The target is dihydroorotase from Christiangramia, possibly just one domain of it: MKKFCFVSMLLIFFISFSANAQNSFNDIKVGETLIIQDSEQYQYSHIDFPRPNFIIKTGGIADYKKLVGTRVVVTRIETEGEETRVSLKRKDGKKFFGSFALVSANLEKAITSGELKR

The starting nanobody, numbered sequentially rather than by an antibody scheme: QVQLQESGGGLVQAGGSLRLSCAVSGSGFYIRQLDWYRQAPGKQRELVASLFSSGQTNYADSVKGRFTITRDNAKNTVYLQMNSLKPEDTAVYYCHADARSRRGYGDSYDYWGQGTQVTVSS

Predicted structure:
């Protein structure tokens, strides 16, 4: 009886974990709006913003914290093996850092890590 | 690991054209940016062209309108088309990749090819 209760508790845990991960990105389509969130690191791990030196060379300011709360629109979705990659533009029509119209992101990892939200 | 192999260098007359190739191989990494650099004798290595994962390209002022960076995803190859070549374009050209591990939060890594010589005669 106690061993069966432990197995049941583990099954509930696995089901909950799988459902949360799957709901984060399965129905995102071209035209969807996402919101850039704060990163745990100064630079983003799953959104391919240019490195600071490339931003500075185009006359921009490499301040990733100003990206927090920016609304972005999915313009393209591609599958690379098991990864889903998205192209993102700013919803307000401005360029990232004044010079970059689009950025690419790993959709699944950006959402599950909290770098993007719906 | 990512491996980069340049080819297509050689001797060409001023005003001519040349296409460099960079074959990209390796597994377990996502290539977030591909670049061409060049280094002439006695000079610092300089950025020539960049291809970002978004598809956007950037060019050094000295090559704008003459050079074009492109990618063939089916061949895992990046190209540098060089038109209207000048003697000052003579250099060793290097392919560079900014890559991230596909597992975990992986740091970015810089990978370099061995370089290919381009010589533009006057």
């Amino acid at each position: 009886m106690k061993k069966f209760c432990f197995v049941s508790m583990l099954l509930i845990f696995f089901i909950s974990f799988s459902a949360n991960a799957q709901n984060s990105f399965n129905d995102i389509k071209v035209g969807e709006t996402l919101i850039i969130q704060d990163s745990e690191q100064y630079q983003y791990s799953h959104i391919d913003f240019p490195r600071p030196n490339f931003i500075i060379k185009t006359g921009g300011i490499a301040d990733y914290k100003k990206l927090v709360g920016t609304r972005v629109v999915v313009t393209r979705i591609e599958t690379e093996g098991e990864e889903t990659r998205v192209s993102l533009k700013r919803k307000d029509g401005k360029k990232f850092f004044g010079s970059f119209a689009l950025v690419s992101a790993n959709l699944e990892k950006a959402i599950t890590s909290g770098e993007l939200k719906r | 690991q990512v491996q980069l192999q340049e080819s297509g260098g050689g001797l060409v007359q001023a005003g001519g054209s040349l296409r460099l190739s960079c074959a990209v191989s390796g597994s377990g990494f996502y290539i977030r940016q591909l670049d061409w650099y060049r280094q002439a004798p006695g000079k610092q290595r300089e950025l020539v062209a960049s291809l970002f994962s978004s598809g956007q390209t950037n060019y050094a002022d000295s090559v704008k309108g003459r050079f074009t960076i492109t990618r063939d995803n089916a061949k895992n190859t990046v190209y540098l088309q060089m038109n209207s070549l000048k003697p000052e374009d003579t250099a060793v050209y290097y392919c560079h990749a900014d890559a991230r591990s596909r597992r975990g939060y992986g740091d970015s890594y810089d990978y370099w090819g061995q370089g290919t010589q381009v010589t533009v005669s006057s």

All structures and binding changes here were computed, and none was measured.

The first trial was Y30F in CDR1, where the tyrosine hydrogen-bonded to target D48 and R85 and lay against R85. The variant was likely a poorer binder than the starting design, which stayed the incumbent. F30 touched both residues but could bond to neither, and binder S53 also lost its hydrogen bond to D48. These charged neighbours probably favored a ring with a hydroxyl.

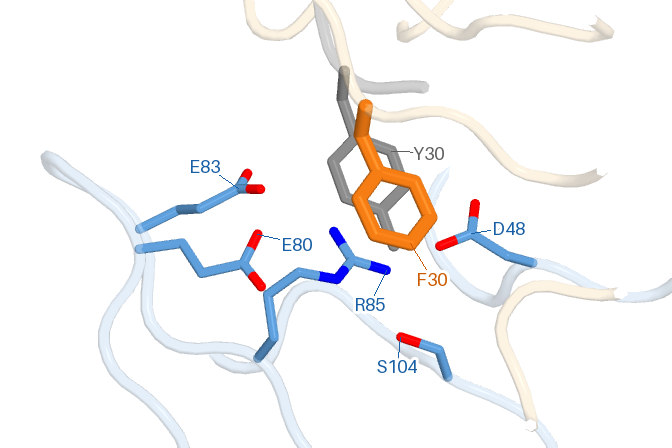
Y30F near target D48 and R85, with the old side chain gray, the new one orange and target residues blue. In every panel, a dashed line is a polar contact in that particular model; the text follows the consensus of the predictions, so the two can differ.

S54F, in CDR2, replaced a serine that touched target L102 and V103 and hydrogen-bonded to the L102 backbone. It weakened the predicted interaction. The phenylalanine reached target S87, L102, V103 and S104, but the backbone bond was gone. Binder Y30 traded its bonds to D48 and R85 for one to S104, and binder F52 left target P50. The extra bulk seems to have disturbed the neighbouring contacts.

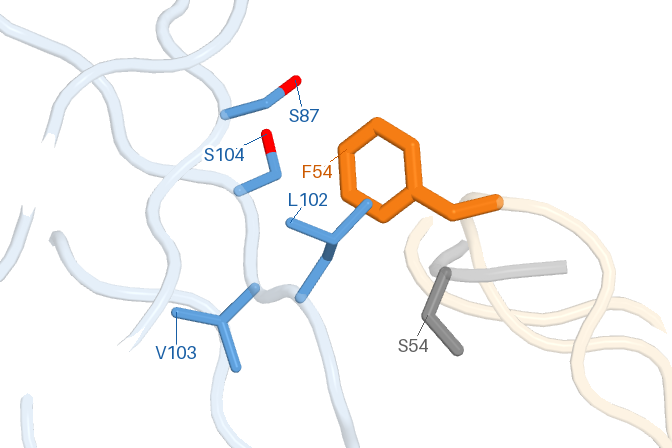
S54F beside target S87, L102, V103 and S104, with the old binder laid onto the new pose.

Y30K+D35L+Q56I changed that CDR1 tyrosine, an aspartate that grazed target F54, and a CDR2 glutamine that rested on target F100 and bonded to the backbone of S99 and A101. Predicted binding was far worse than the incumbent's. The variant could not be placed reliably on the target. Removing two hydrogen-bonding side chains was a plausible cause, though no single substitution could be blamed.

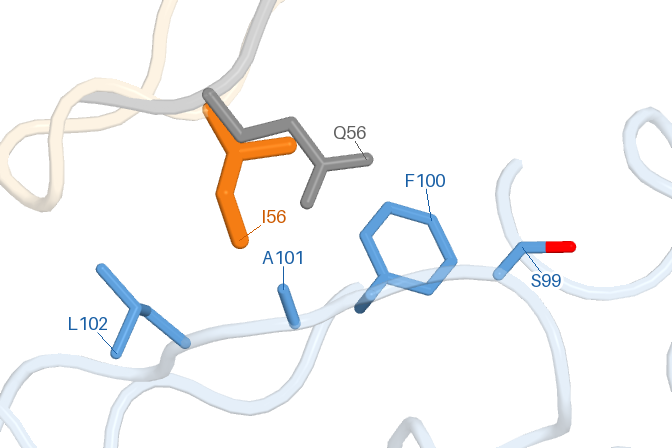
Q56I near target S99, F100 and A101, with the variant laid onto the earlier design's pose.

Y30L put a branched aliphatic side chain where the tyrosine had engaged target D48 and R85. Introducing it was expected to lower binding sharply, and the binding mode became uncertain. Since phenylalanine had cost less, both parts of tyrosine probably mattered: the flat ring against the arginine and the hydroxyl for hydrogen bonds.

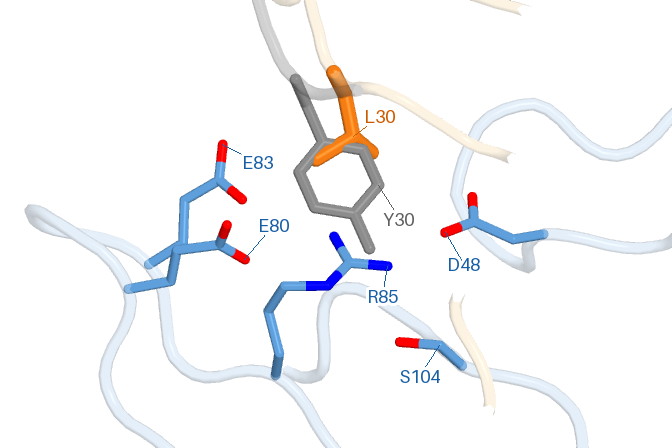
Y30L with target D48, R85 and nearby strand residues.

Next came R32K+F52M+R100K. In CDR1, R32 lay against target D48 and bonded to the F49 backbone, close to the like-charged R51. In CDR2, F52 contacted target P50, F54 and F100, while R100 in CDR3 bonded to the backbone of target Y44 and S45. In silico, the set looked like a downgrade.

K32 kept the D48 and F49 contacts, M52 lost F100, and K100 gave up Y44 but formed a salt bridge with D48. New contacts elsewhere, including a hydrogen bond from binder Y37 to target K57, did not compensate. Poorer coverage of the hydrophobic patch may have contributed, but it was not tested separately.

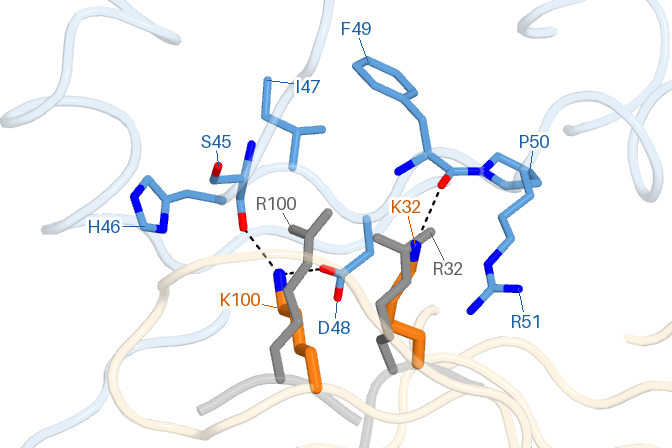
R100K and R32K along the target stretch from S45 to R51.

Q33V+F52W+Y105H altered a CDR1 glutamine resting on target F54, the phenylalanine in the hydrophobic patch, and a CDR3 tyrosine that brushed target S45 and H46. This was likely a much poorer binder than the incumbent. W52 kept the P50, F54 and F100 contacts, but neither V33 nor H105 held onto the target. Binder S53 lost its bond to D48 and Q56 its bond to S99, although Y30 gained one to S104. The larger ring might have displaced CDR2, but the other substitutions could equally have been responsible.

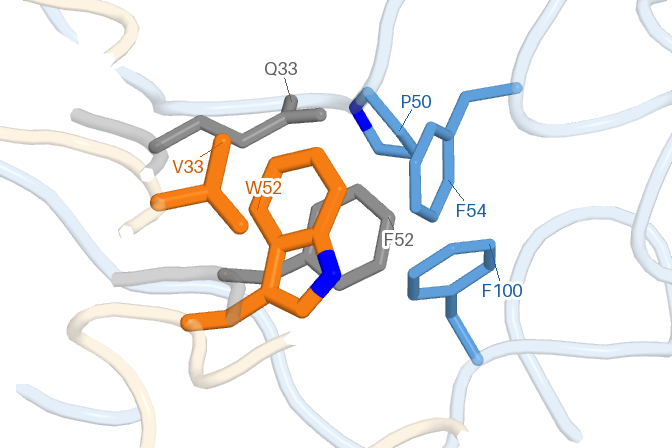
F52W and Q33V beside target P50, F54 and F100.

Y105W enlarged the CDR3 ring that only skimmed target S45 and H46. It weakened the modelled interaction. The backbone of W105 bonded to S45, and binder N58 came against target T58, so the contacts offered no explanation for the decline.

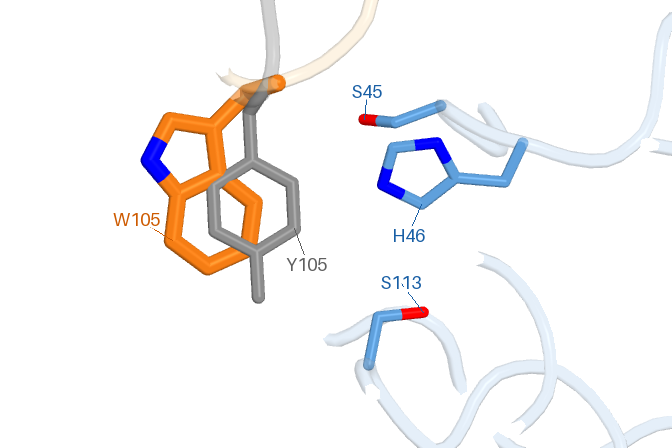
Y105W near target S45, H46 and S113.

S50T added a methyl group to a CDR2 serine in marginal contact with target F54. Computed binding was far worse than the incumbent's. T50 made the same faint contact, while binder Y30 exchanged its bond to D48 for one to S104. A branched side chain may have nudged the binder out of register, though the contacts hardly accounted for so large a loss.

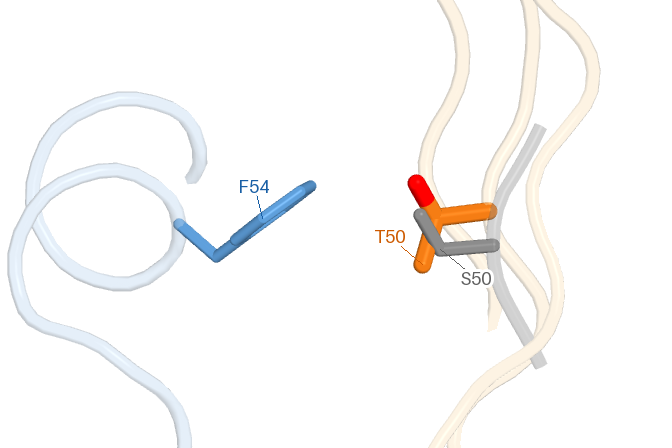
S50T beside target F54.

S53Q+S54W+R103P replaced two CDR2 serines, one bonded to target D48 and the other to the L102 backbone, and a CDR3 arginine that grazed target K109. Introducing them was predicted to lower binding severely, and no dependable docking emerged. Crowding at position 54 would fit the S54F result, but the longer glutamine or the backbone restriction from proline could also have hurt.

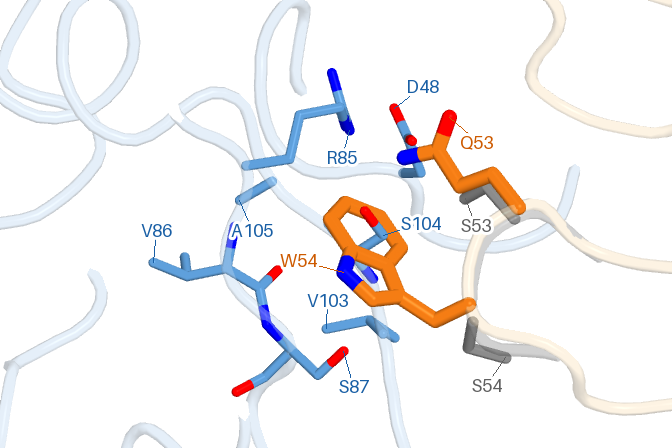
S54W and S53Q near target D48, R85, V103 and S104, with the variant laid onto the earlier design's pose.

D35V+Q56M+R100S changed the aspartate at the edge of target F54, the glutamine bonded to the S99 and A101 backbone, and the arginine bonded to the Y44 and S45 backbone. Computationally, it looked like a major downgrade, with the binder's position unresolved. Methionine lacks glutamine's amide and serine lacks arginine's reach, so two attachments to the target backbone may have gone together.

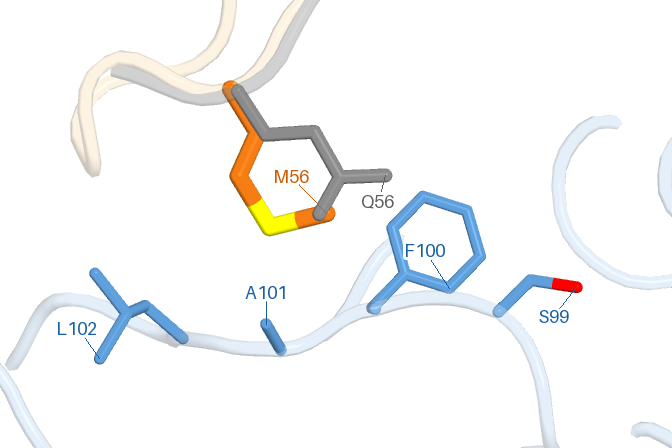
Q56M near target S99, F100 and A101, with the variant laid onto the earlier design's pose.

D107R reversed the charge of a CDR3 residue that had no lasting contact with the target. It was likely a better binder and became the incumbent. R107 did not engage the target either. However, binder R32 formed a salt bridge with D48 and Y30 settled against the same aspartate, while R100 lost its bond to Y44. The benefit was presumably indirect, through loop shape or overall charge.

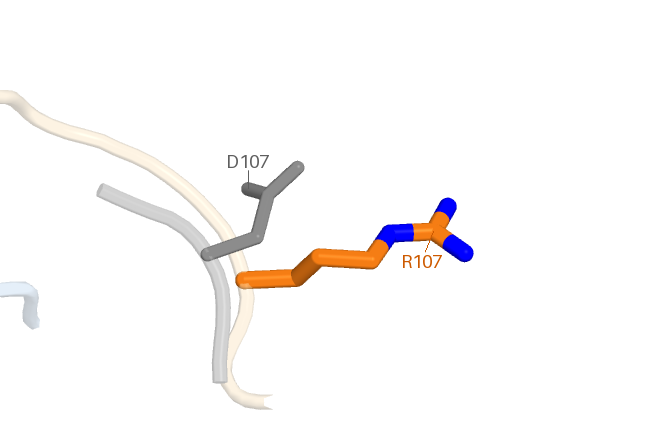
D107R, with no target residue close enough to be drawn.

On that background, D98N neutralized a CDR3 aspartate that formed a salt bridge with target R51. It weakened the predicted interaction, and D107R alone was carried forward. N98 still lay against R51, so in this setting the lost charge pairing was the likely cost.

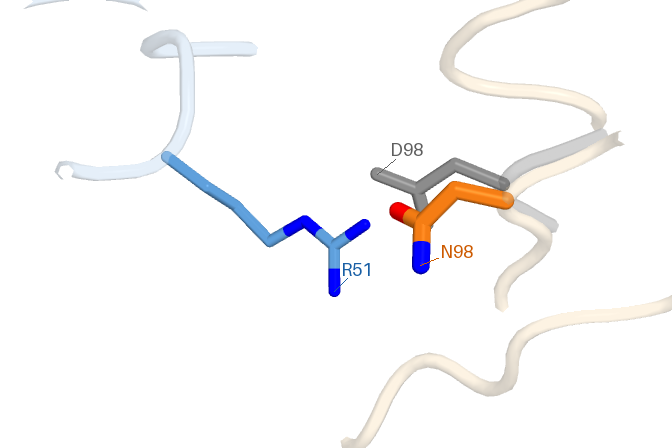
D98N beside target R51.

N58I replaced a CDR2 asparagine in faint contact with target T58 and F100. Modelled binding was better than the incumbent's, making D107R+N58I the new incumbent. I58 nestled against target F54 and T58, while binder D35 lost contact with F54. Isoleucine probably suited this helical surface because it could cover an aromatic ring and a threonine methyl without burying a polar group.

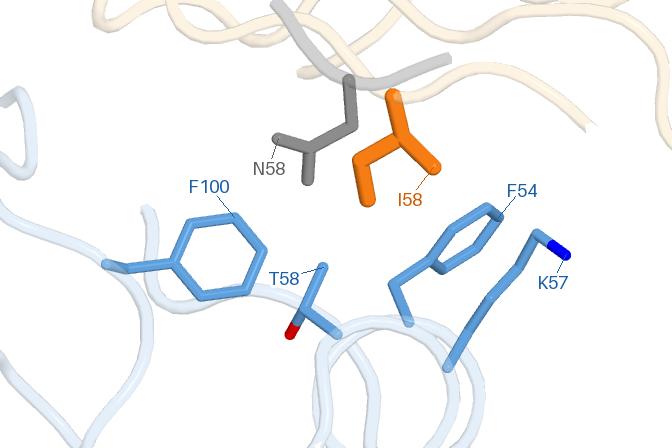
N58I among target F54, K57, T58 and F100.

Y59A trimmed the neighbouring CDR2 tyrosine, which had no persistent target contact. It was expected to leave binding about intact, and the incumbent stayed. A59 made no steady contact either, consistent with a position outside the interface.

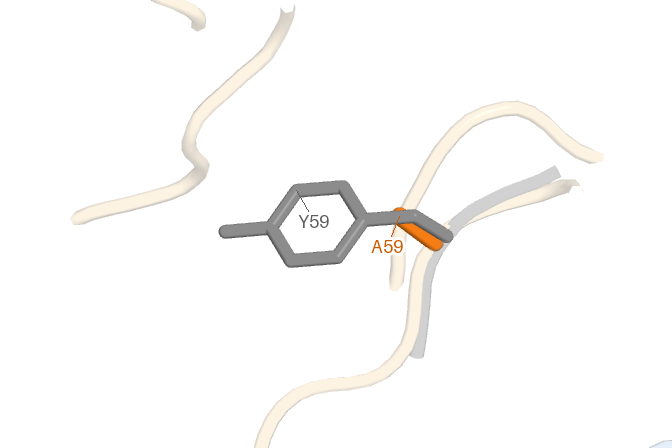
Y59A, with no target residue within drawing range.

Q56K+D98E+G104R changed the glutamine on target S99 and F100, the aspartate paired with target R51, and a CDR3 glycine that did not engage the target. In silico, this looked like a steep downgrade, and the complex could not be modelled with confidence. Every variant that replaced Q56 had fared this way, which hinted that it mattered, but each had carried other substitutions too.

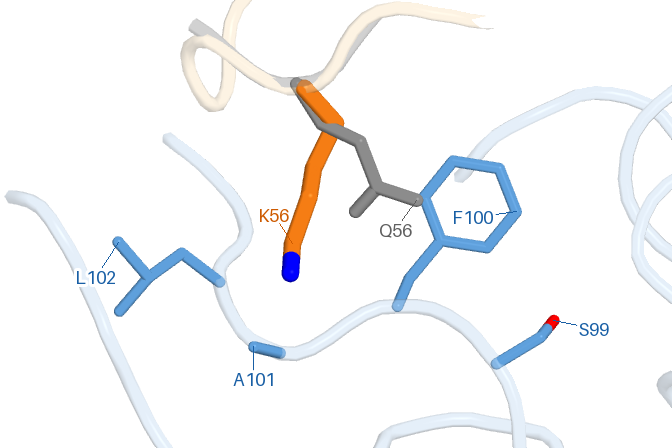
Q56K near target S99 and F100, with the variant laid onto the earlier design's pose.

In R32W+F52L+R102Q, the old R32 paired with target D48 and bonded to the F49 backbone, and F52 covered target P50, F54 and F100. R102, in CDR3, paired with target E83 and bonded through its backbone to K109. The variant was likely a far poorer binder than the incumbent, with no trustworthy placement. Losing two salt bridges and an aromatic ring offered several possible causes that could not be separated.

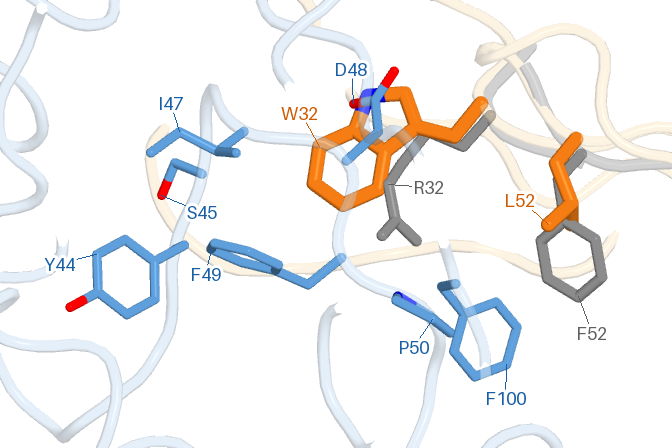
R32W and F52L near target D48, F49, P50 and F100.

D98N+G104D+G106S changed three CDR3 residues: the aspartate paired with target R51, a glycine without steady contact, and a glycine that brushed target S45. Together they strengthened the predicted interaction, and the variant became the incumbent. N98 rested on R51, D104 stayed off the target, and S106 still only grazed S45.

The gains appeared at binder Y105, which now lay against target H46 and K109 and hydrogen-bonded to E83. Meanwhile, binder R32 lost its salt bridge to D48, R102 its bond to K109, and S108 its bond to R51. Because D98N alone had hurt, replacing one or both flexible glycines probably helped, perhaps by shaping the loop to present Y105.

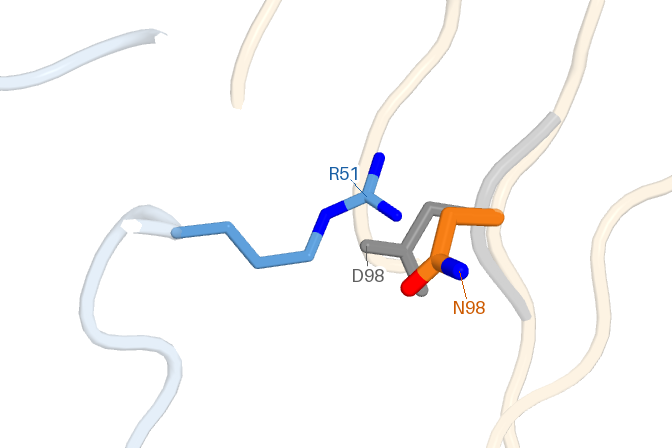
D98N beside target R51 in the D98N+G104D+G106S variant.

The best design overall carried N58I+D98N+G104D+G106S+D107R. It had a confidently modelled interface and was predicted to bind far better than the start: QVQLQESGGGLVQAGGSLRLSCAVSGSGFYIRQLDWYRQAPGKQRELVASLFSSGQTIYADSVKGRFTITRDNAKNTVYLQMNSLKPEDTAVYYCHANARSRRDYSRSYDYWGQGTQVTVSS

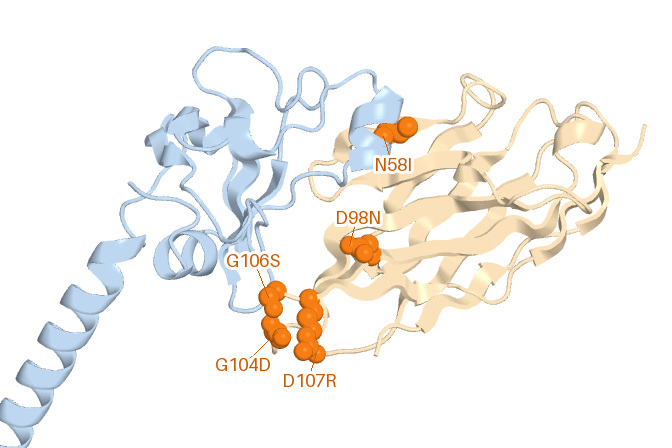
The whole final complex, with the target pale blue, the binder pale orange and side chains that differ from the start as orange spheres.

On this target, the predictions favored nonpolar cover for the patch formed by P50, F54, T58 and F100. Binder F52 and I58 supplied it, with Q33 and L47 also resting on F54. The charged target residues D48 and R85 were best served by tyrosine at binder position 30, while phenylalanine and especially leucine did worse. Small serines at binder positions 50, 53 and 54 were worth keeping, with direct evidence against added bulk at 50 and 54.

Around that core, the favored design used polar side chains to reach the target backbone: R32 to F49, Q56 to S99 and R100 to Y44. Binder R102 paired with target E83, and binder D110 with target R51. Support for these was less direct, since they were changed only in groups or not at all. Tyrosine was preferred over tryptophan at 105, and removing the charge at 98 was tolerated only alongside the two glycine substitutions.

The computed gains came from making a marginal contact hydrophobic and from changing CDR3 around its contact residues. The changes to avoid were those that crowded CDR2, stripped Y30 of its ring or hydroxyl, or replaced several established contacts at once.